# Fitting a helical minibinder to the surface of YgiN

The bacterial quinol monooxygenase YgiN posed a mixed chemical problem. The site combined nonpolar side chains, several of them prolines, with charged residues and loops whose backbone could form hydrogen bonds. A binder for such a surface has to cover the nonpolar parts without cutting polar groups off from water and leaving them unpaired.

Target sequence: MSKQALFIRHQAKPGCRDDVRRVWETFVKPRAAANPGHEAYYFCYDEGDPDTICVFQLYSSKEAMDAFLAGEWYPDYLKAVGEVVAAPPQISPAGLVWQKG

Starting minibinder, 93 residues: HKSLKELQKIQKKLIKNVAEEIKELAKEYAKVLKEHGKKATEEELKKVKEIVKTAKEIHQKAKGESDIVELISYYSHLYWLYGQLFNLVKEAQ

In silico complex, binder last:
């Protein structure tokens, strides 16, 4: 089956990038870490913009991605992070074409 | 585990509920202003109207959407709008 990537870019409110990370650590990190459907997860601070976060995820399948994003806990995460972001996240699903390794 | 159609139905229900909560929170804003003897500025009224309008548009788009990522994006946008309106209510108190 084709692997499924997911690119997310968050714009935090000015000075709130660490608050976005703390929300993510509460809701997403432990679940992503325990999820066999995630093959990779990178949570990154943008080096050019102190309020921007770049997230990259690789799932074993689109179905695995859909199941994770539709988790019953995910709305609570979105509610909490919505208080500390300056805009809705940019979310870009993508099909994997090539992977080094 | 739930089928794709069940997941879509759940997400659409969550979107509908948040859009309804936004409408109710806009009514609460008006109530809180009155209770505290305050008036909203022209800018605040315009912001509330835009929030409610955008929430309604997102809810309508969601009715025809079957992709989970798109539905999550709609929900995320709605909760960001909810947060902005909630801050207006807090400031009015």
């Amino acid at each position: 089956m084709s692997k499924q990537a997911l690119f997310i870019r968050h714009q935090a409110k000015p000075g709130c990038r660490d608050d976005v990370r703390r929300v993510w650590e509460t809701f997403v990190k432990p679940r992503a870490a325990a999820n066999p459907g995630h093959e990779a997860y990178y949570f990154c601070y943008d080096e050019g913009d102190p309020d921007t976060i770049c997230v990259f995820q690789l799932y074993s399948s689109k179905e695995a991605m859909d199941a994770f994003l539709a988790g019953e806990w995910y709305p609570d995460y979105l509610k909490a992070v919505g208080e500390v972001v300056a805009a809705p996240p940019q979310i870009s699903p993508a099909g994997l074409v090539w992977q080094k390794g | 585990h739930k089928s794709l159609k069940e997941l879509q139905k759940i997400q659409k229900k969550l979107i509908k509920n948040v859009a309804e909560e936004i409408k109710e929170l806009a009514k609460e804003y008006a109530k809180v202003l009155k209770e505290h003897g305050k008036k909203a500025t022209e800018e605040e009224l315009k912001k509330v109207k835009e929030i409610v309008k955008t929430a309604k548009e997102i809810h309508q788009k969601a009715k025809g959407e079957s992709d989970i990522v798109e539905l999550i994006s709609y929900y995320s946008h709605l909760y960001w709008l909810y947060g902005q309106l909630f801050n207006l209510v807090k400031e009015a108190q």

The starting binder met the target mainly through helix 3, with further contacts from the preceding loop and from helix 1. All structures and binding outcomes described here were computed predictions, not measurements. Each mutant was made from, and compared with, the best design up to that point, called the reference. Replacements always refer to the binder.

## The binder's loop and the face of helix 3

In a word, the prediction for D67M was "better". Binder D67, in the loop before helix 3, had formed a salt bridge with target K62, which the methionine only grazed. Elsewhere, binder V69 gained contact with target L69, and binder L14 lost contact with target P75. Exposed salt bridges often contribute little because water competes for both charges, which may explain why this one was dispensable. D67M was carried forward.

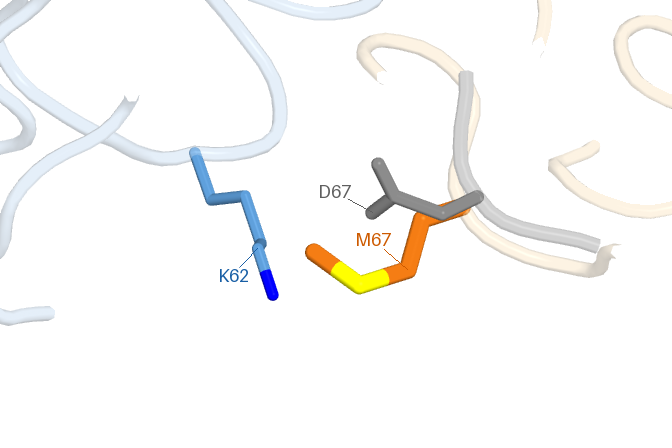
D67M beside target K62, with the old side chain in gray, the new one in orange and the target's residues in blue. Throughout, dashed lines are the polar contacts of just the one model drawn; the text counts only contacts that most of the models share.

Introducing Y79K sharply decreased the predicted affinity. Binder Y79, on helix 3, had rested against target K79, whereas the new lysine hardly reached it. Lost packing and repulsion between two positive side chains were plausible causes. The reference kept its tyrosine.

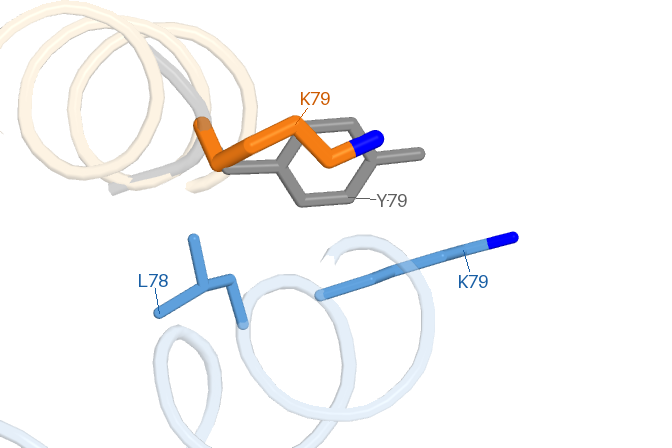
Y79K with target L78 and K79.

For S73T, the predicted change in binding was essentially none. Serine and threonine at this helix 3 position both lay at the limit of contact with target I91, so the added methyl group apparently found little to cover. The reference stayed as it was.

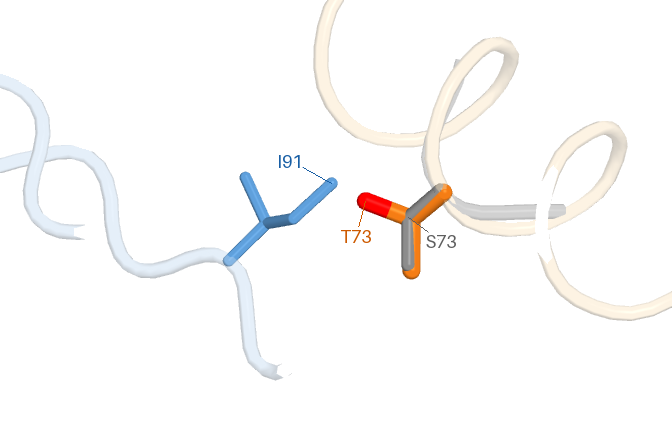
S73T beside target I91.

The affinity of the I72A/Y79T mutant was estimated to be lower than that of the reference. On helix 3, binder I72 had packed against target L69 and Y74, while alanine only brushed target L69 and L78. Threonine at binder position 79 still contacted target K79. The loss of nonpolar packing at position 72 was a reasonable explanation, although the two replacements were not separated. Neither was kept.

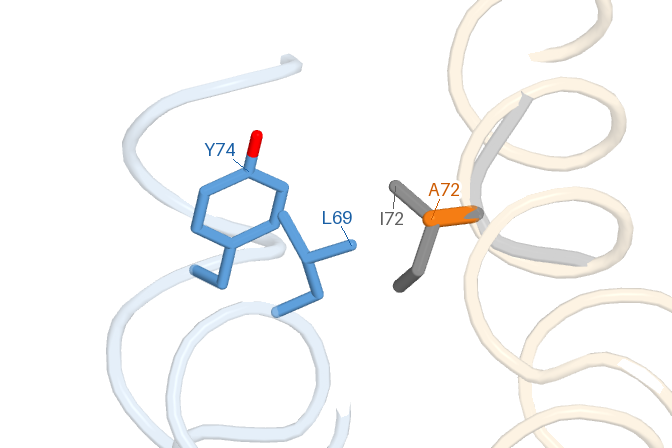
I72A with target L69 and Y74.

## The patch around target M65, L69 and Y74

With V69M, the binder was expected to bind far less tightly. Binder V69, near the start of helix 3, had nestled against target M65, L69 and P93. The mutant could not be placed on the target with confidence, so there were no new contacts to interpret. A long, unbranched side chain may have suited this spot poorly despite being nonpolar. Valine remained.

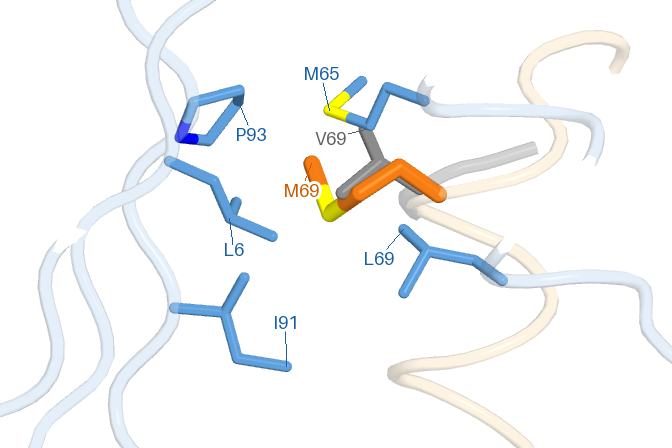
V69M among target L6, M65, L69, I91 and P93.

I72F was evaluated for its effect on binding, and the computed verdict was favorable. Phenylalanine kept the contacts with target L69 and Y74 and also reached target I91, suggesting that the broader ring covered this nonpolar patch more fully. Binder L14 and Y79 gained contact with target P75, while binder Y75 left that proline and formed a hydrogen bond to the backbone of target L69. I72F joined D67M in the reference.

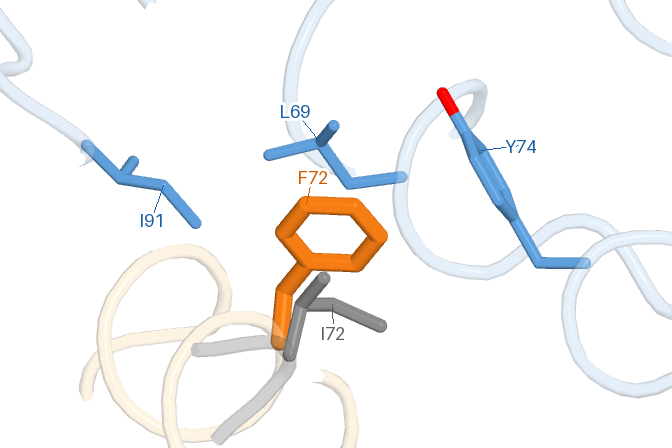
I72F with target L69, Y74 and I91.

The prediction for I68K/F72L could be summed up as "much worse". On helix 3, lysine lay against target D66 as isoleucine had, and leucine touched target L69, Y74 and I91 as phenylalanine had. The losses appeared elsewhere: binder L14 left target P75, and target L69 lost both its packing with binder V69 and its backbone hydrogen bond with binder Y75. Either replacement might have altered how the binder sat, and placing a positive charge beside an aspartate did not rescue the pair. Both were dropped.

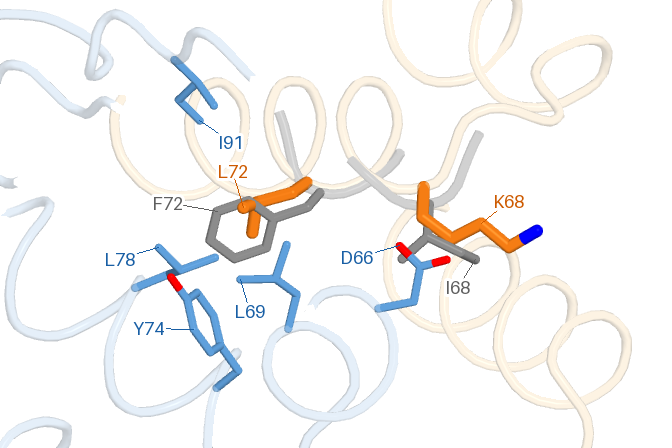
I68K/F72L with target D66, L69, Y74, L78 and I91.

## The target helix and loop from P75 to P88

Introducing Y75L/W80Y into helix 3 greatly increased the predicted affinity. Binder Y75 had touched target Y74 and L78 and bonded to the backbone of target L69; leucine kept only the L78 contact. At binder position 80, tyrosine covered target V85, A86, A87 and P88 as tryptophan had, but the backbone hydrogen bond moved from V85 to A86.

Binder M67 also gained packing against target K62, and binder F72 against target L78. The smaller side chains may have let the helix settle more comfortably, though neither could be credited alone. Both were carried forward.

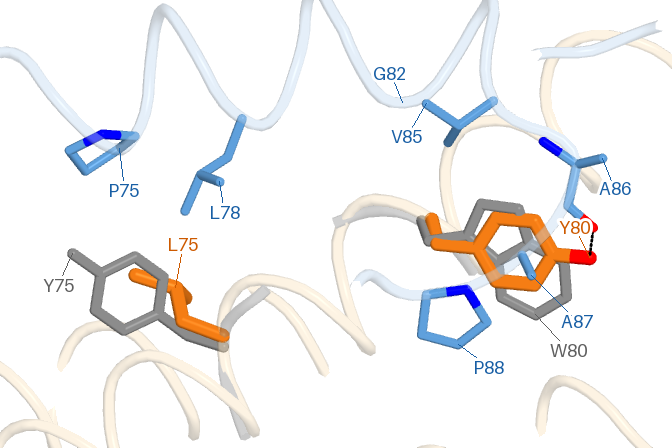
Y75L/W80Y with target P75, L78, G82 and V85 through P88.

For Y79L, the predicted change in binding was a decrease. Leucine contacted target P75, L78 and K79 just as tyrosine had, and binder S76 even gained contact with target L78. The contacts did not explain the result. The replacement was discarded.

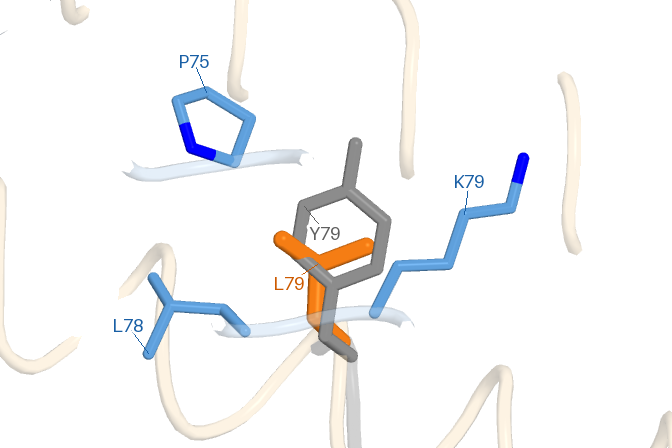
Y79L with target P75, L78 and K79.

The Y80F mutant's affinity was estimated to be close to that of the reference. Phenylalanine preserved the packing across target V85 through P88 but, lacking a hydroxyl group, lost the hydrogen bond to the backbone of target A86. Binder M67 also lost its packing against target K62. This suggested that the ring mattered more than the hydrogen bond. The reference retained Y80.

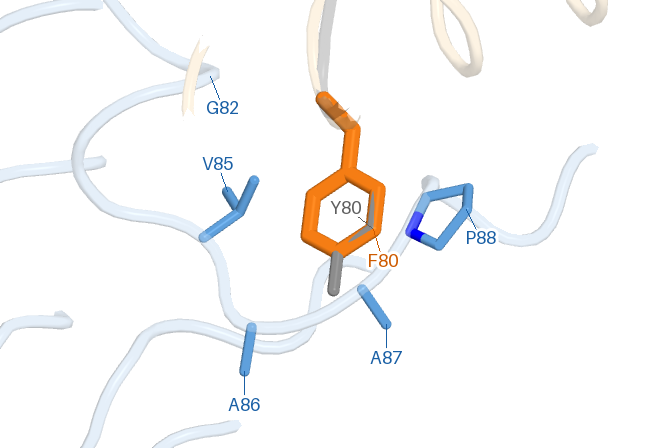
Y80F beside target G82 and V85 through P88.

With Q11M/Y80I, the binder was expected to bind less tightly. On helix 1, methionine touched target A70 as glutamine had. Isoleucine at position 80 still met target V85, A87 and P88 but lost both the packing and the hydrogen bond at A86. Contacts from binder M67 to target K62 and from binder V69 to target M65 also disappeared. Since Y80F had been tolerated, loss of the flat ring was a likelier cause than loss of the hydroxyl, although Q11M could have contributed. Neither replacement was retained.

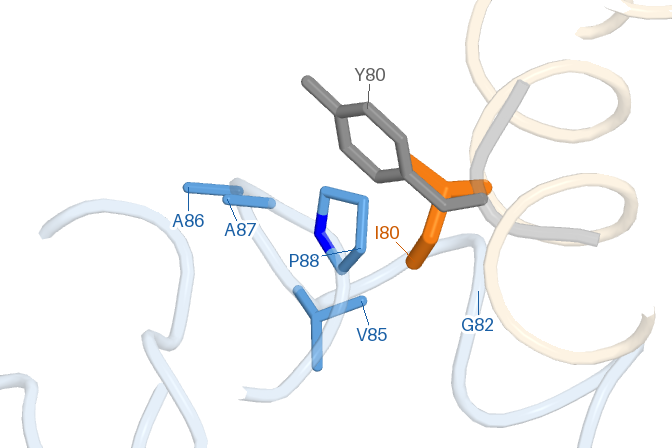
Y80I beside target G82 and V85 through P88.

When N87S was evaluated, the predicted effect on binding was neutral. Binder N87, farther along helix 3, had only skimmed target K13 and E83, and the shorter serine skimmed K13 alone. There seemed to be little interaction to lose in this reference, and asparagine stayed.

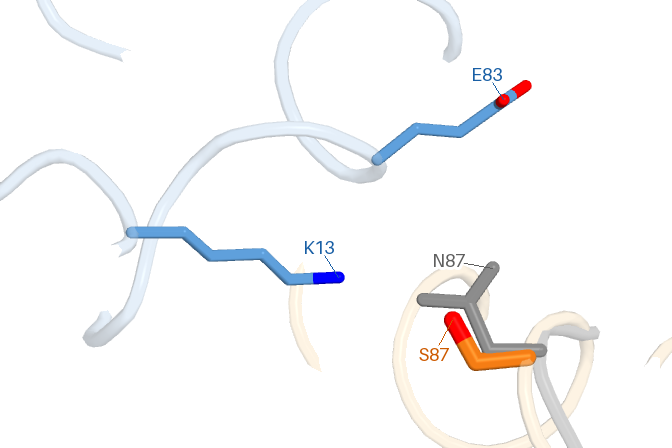
N87S with target K13 and E83.

One word covered the prediction for H77W: "neutral". Histidine and tryptophan at this helix 3 position both leaned on target P88. The larger ring found no additional partner, which probably explained why its extra surface brought no advantage. H77 was kept.

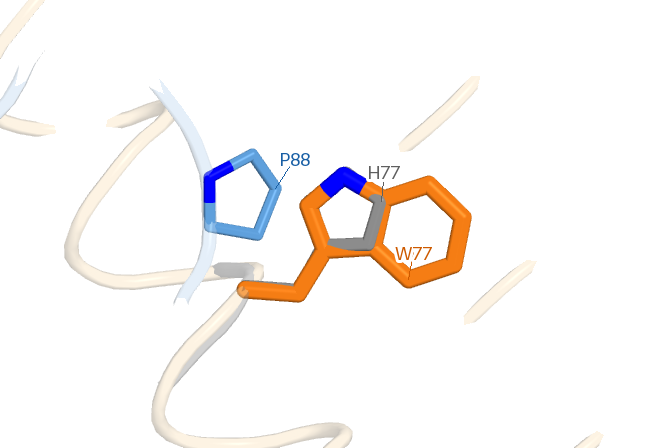
H77W beside target P88.

## The nonpolar center and its rim

Introducing V69L left the predicted affinity about the same. Binder V69 had contacted target M65, L69 and P93. Leucine kept target M65 and P93, gave up target L69, and reached the target's strand residues L6 and I91. Set beside V69M, this suggested that the spot could accept a somewhat larger side chain if it was branched. The reference continued with valine.

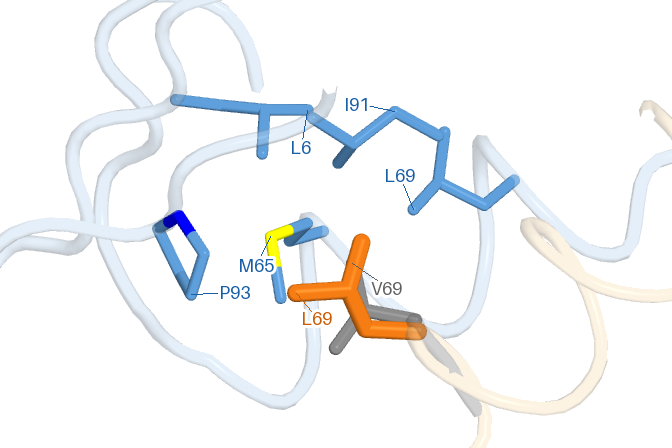
V69L among target L6, M65, L69, I91 and P93.

For Y79G, the predicted change in binding was an increase. Tyrosine had packed against target P75, L78 and K79, whereas glycine made only marginal contact with target L78, K79 and G82. Helix 1, however, became more involved: binder L7 reached target A67, binder I10 reached target E72, and binder Q11 formed a hydrogen bond to the backbone of target L69. Packing was lost between binder M67 and target K62, and between binder F72 and target L78.

Glycine usually destabilizes a helix, but removing the side chain may have let helix 1 approach the target in a way that tyrosine, leucine and lysine did not allow. Y79G entered the reference.

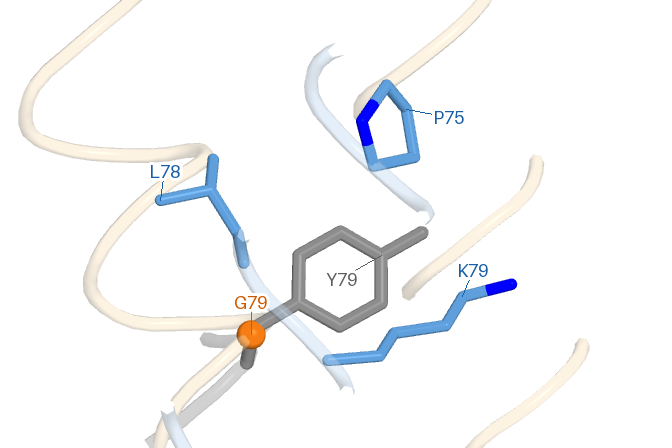
Y79G with target P75, L78 and K79.

The estimated affinity of F72V/S76A fell below that of the reference. Valine kept contact with target L69 and Y74 but no longer reached target I91. One helical turn along, alanine touched target L78 and P89 as serine had. The helix 1 contacts gained with Y79G were lost, with binder Q11 bonding instead to the backbone of target A70. Reduced coverage at position 72 would fit the earlier mutants, but a contribution from S76A could not be excluded. The pair was set aside.

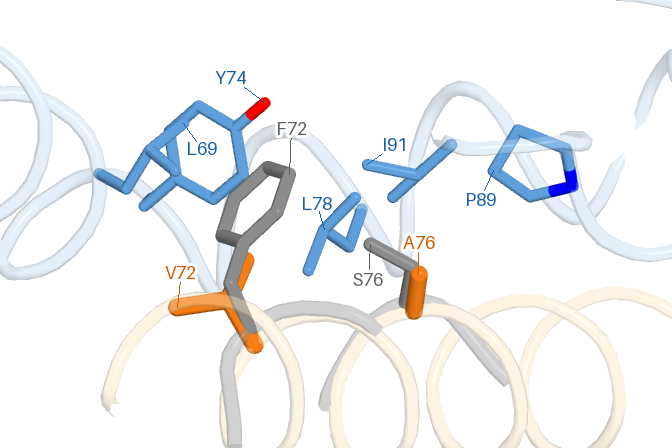
F72V/S76A with target L69, Y74, L78, P89 and I91.

With M67L, the binder was expected to bind about as tightly as before. Both side chains at this loop position made only glancing contact with target K62, so their difference in shape probably mattered little. Methionine stayed.

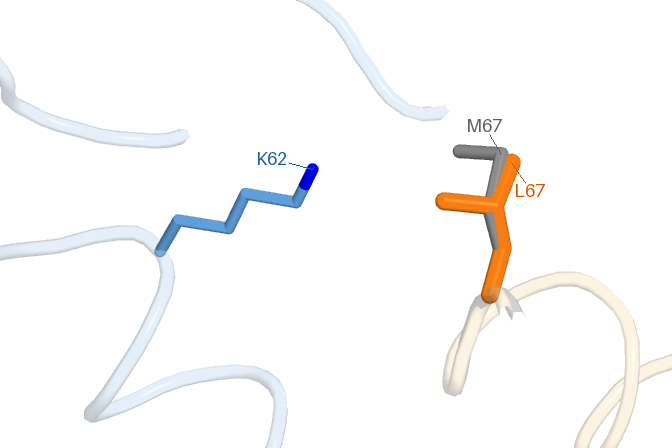
M67L beside target K62.

## The interface as a whole

The best design overall carried D67M/I72F/Y75L/Y79G/W80Y. It was predicted to bind far better than the starting design, and its interface was modelled with confidence.

Final sequence: HKSLKELQKIQKKLIKNVAEEIKELAKEYAKVLKEHGKKATEEELKKVKEIVKTAKEIHQKAKGESMIVELFSYLSHLGYLYGQLFNLVKEAQ

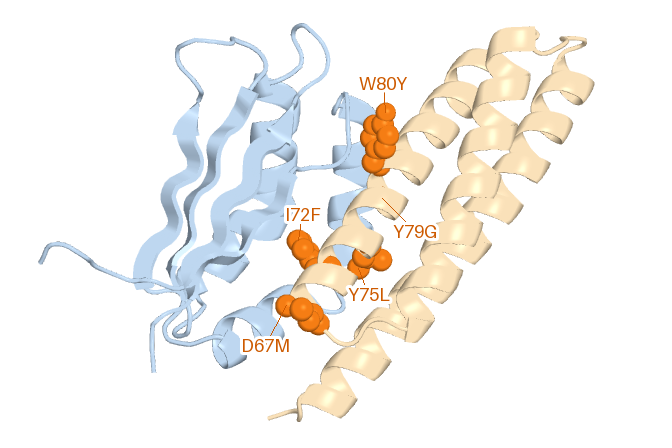
The final complex, with the target in pale blue, the binder in pale orange and the side chains that differ from the start as orange spheres.

In this model, binder V69, F72, L75, S76, H77 and Y80 covered the target's nonpolar surface, with helix 1 lying alongside. Polar contacts bordered them. Binder E21 and K90 formed salt bridges with target K79 and E83, respectively, while binder Q84 bonded to the backbone of target G82 and V85, and binder N87 to that of target E83.

The predictions favored a binder anchored by nonpolar side chains of particular shapes. Position 69 suited a branched residue, valine or leucine, against target M65 and P93. Position 72 did best with phenylalanine spanning target L69, Y74 and I91. Position 80 suited tyrosine or phenylalanine across the target loop from V85 to P88, in combination with leucine at binder position 75 against target L78. Glycine was preferred at position 79, and methionine or leucine over aspartate at 67. The replacements tried at binder positions 73, 77 and 87 made little difference.

The predictions argued against methionine at binder position 69, and against leucine or especially lysine at 79. Smaller aliphatic residues at 72 and isoleucine at 80 were also disfavored, though each was seen only alongside a second replacement. Overall, the predictions favored aromatic rings at binder positions 72 and 80 and as little bulk as possible at 79.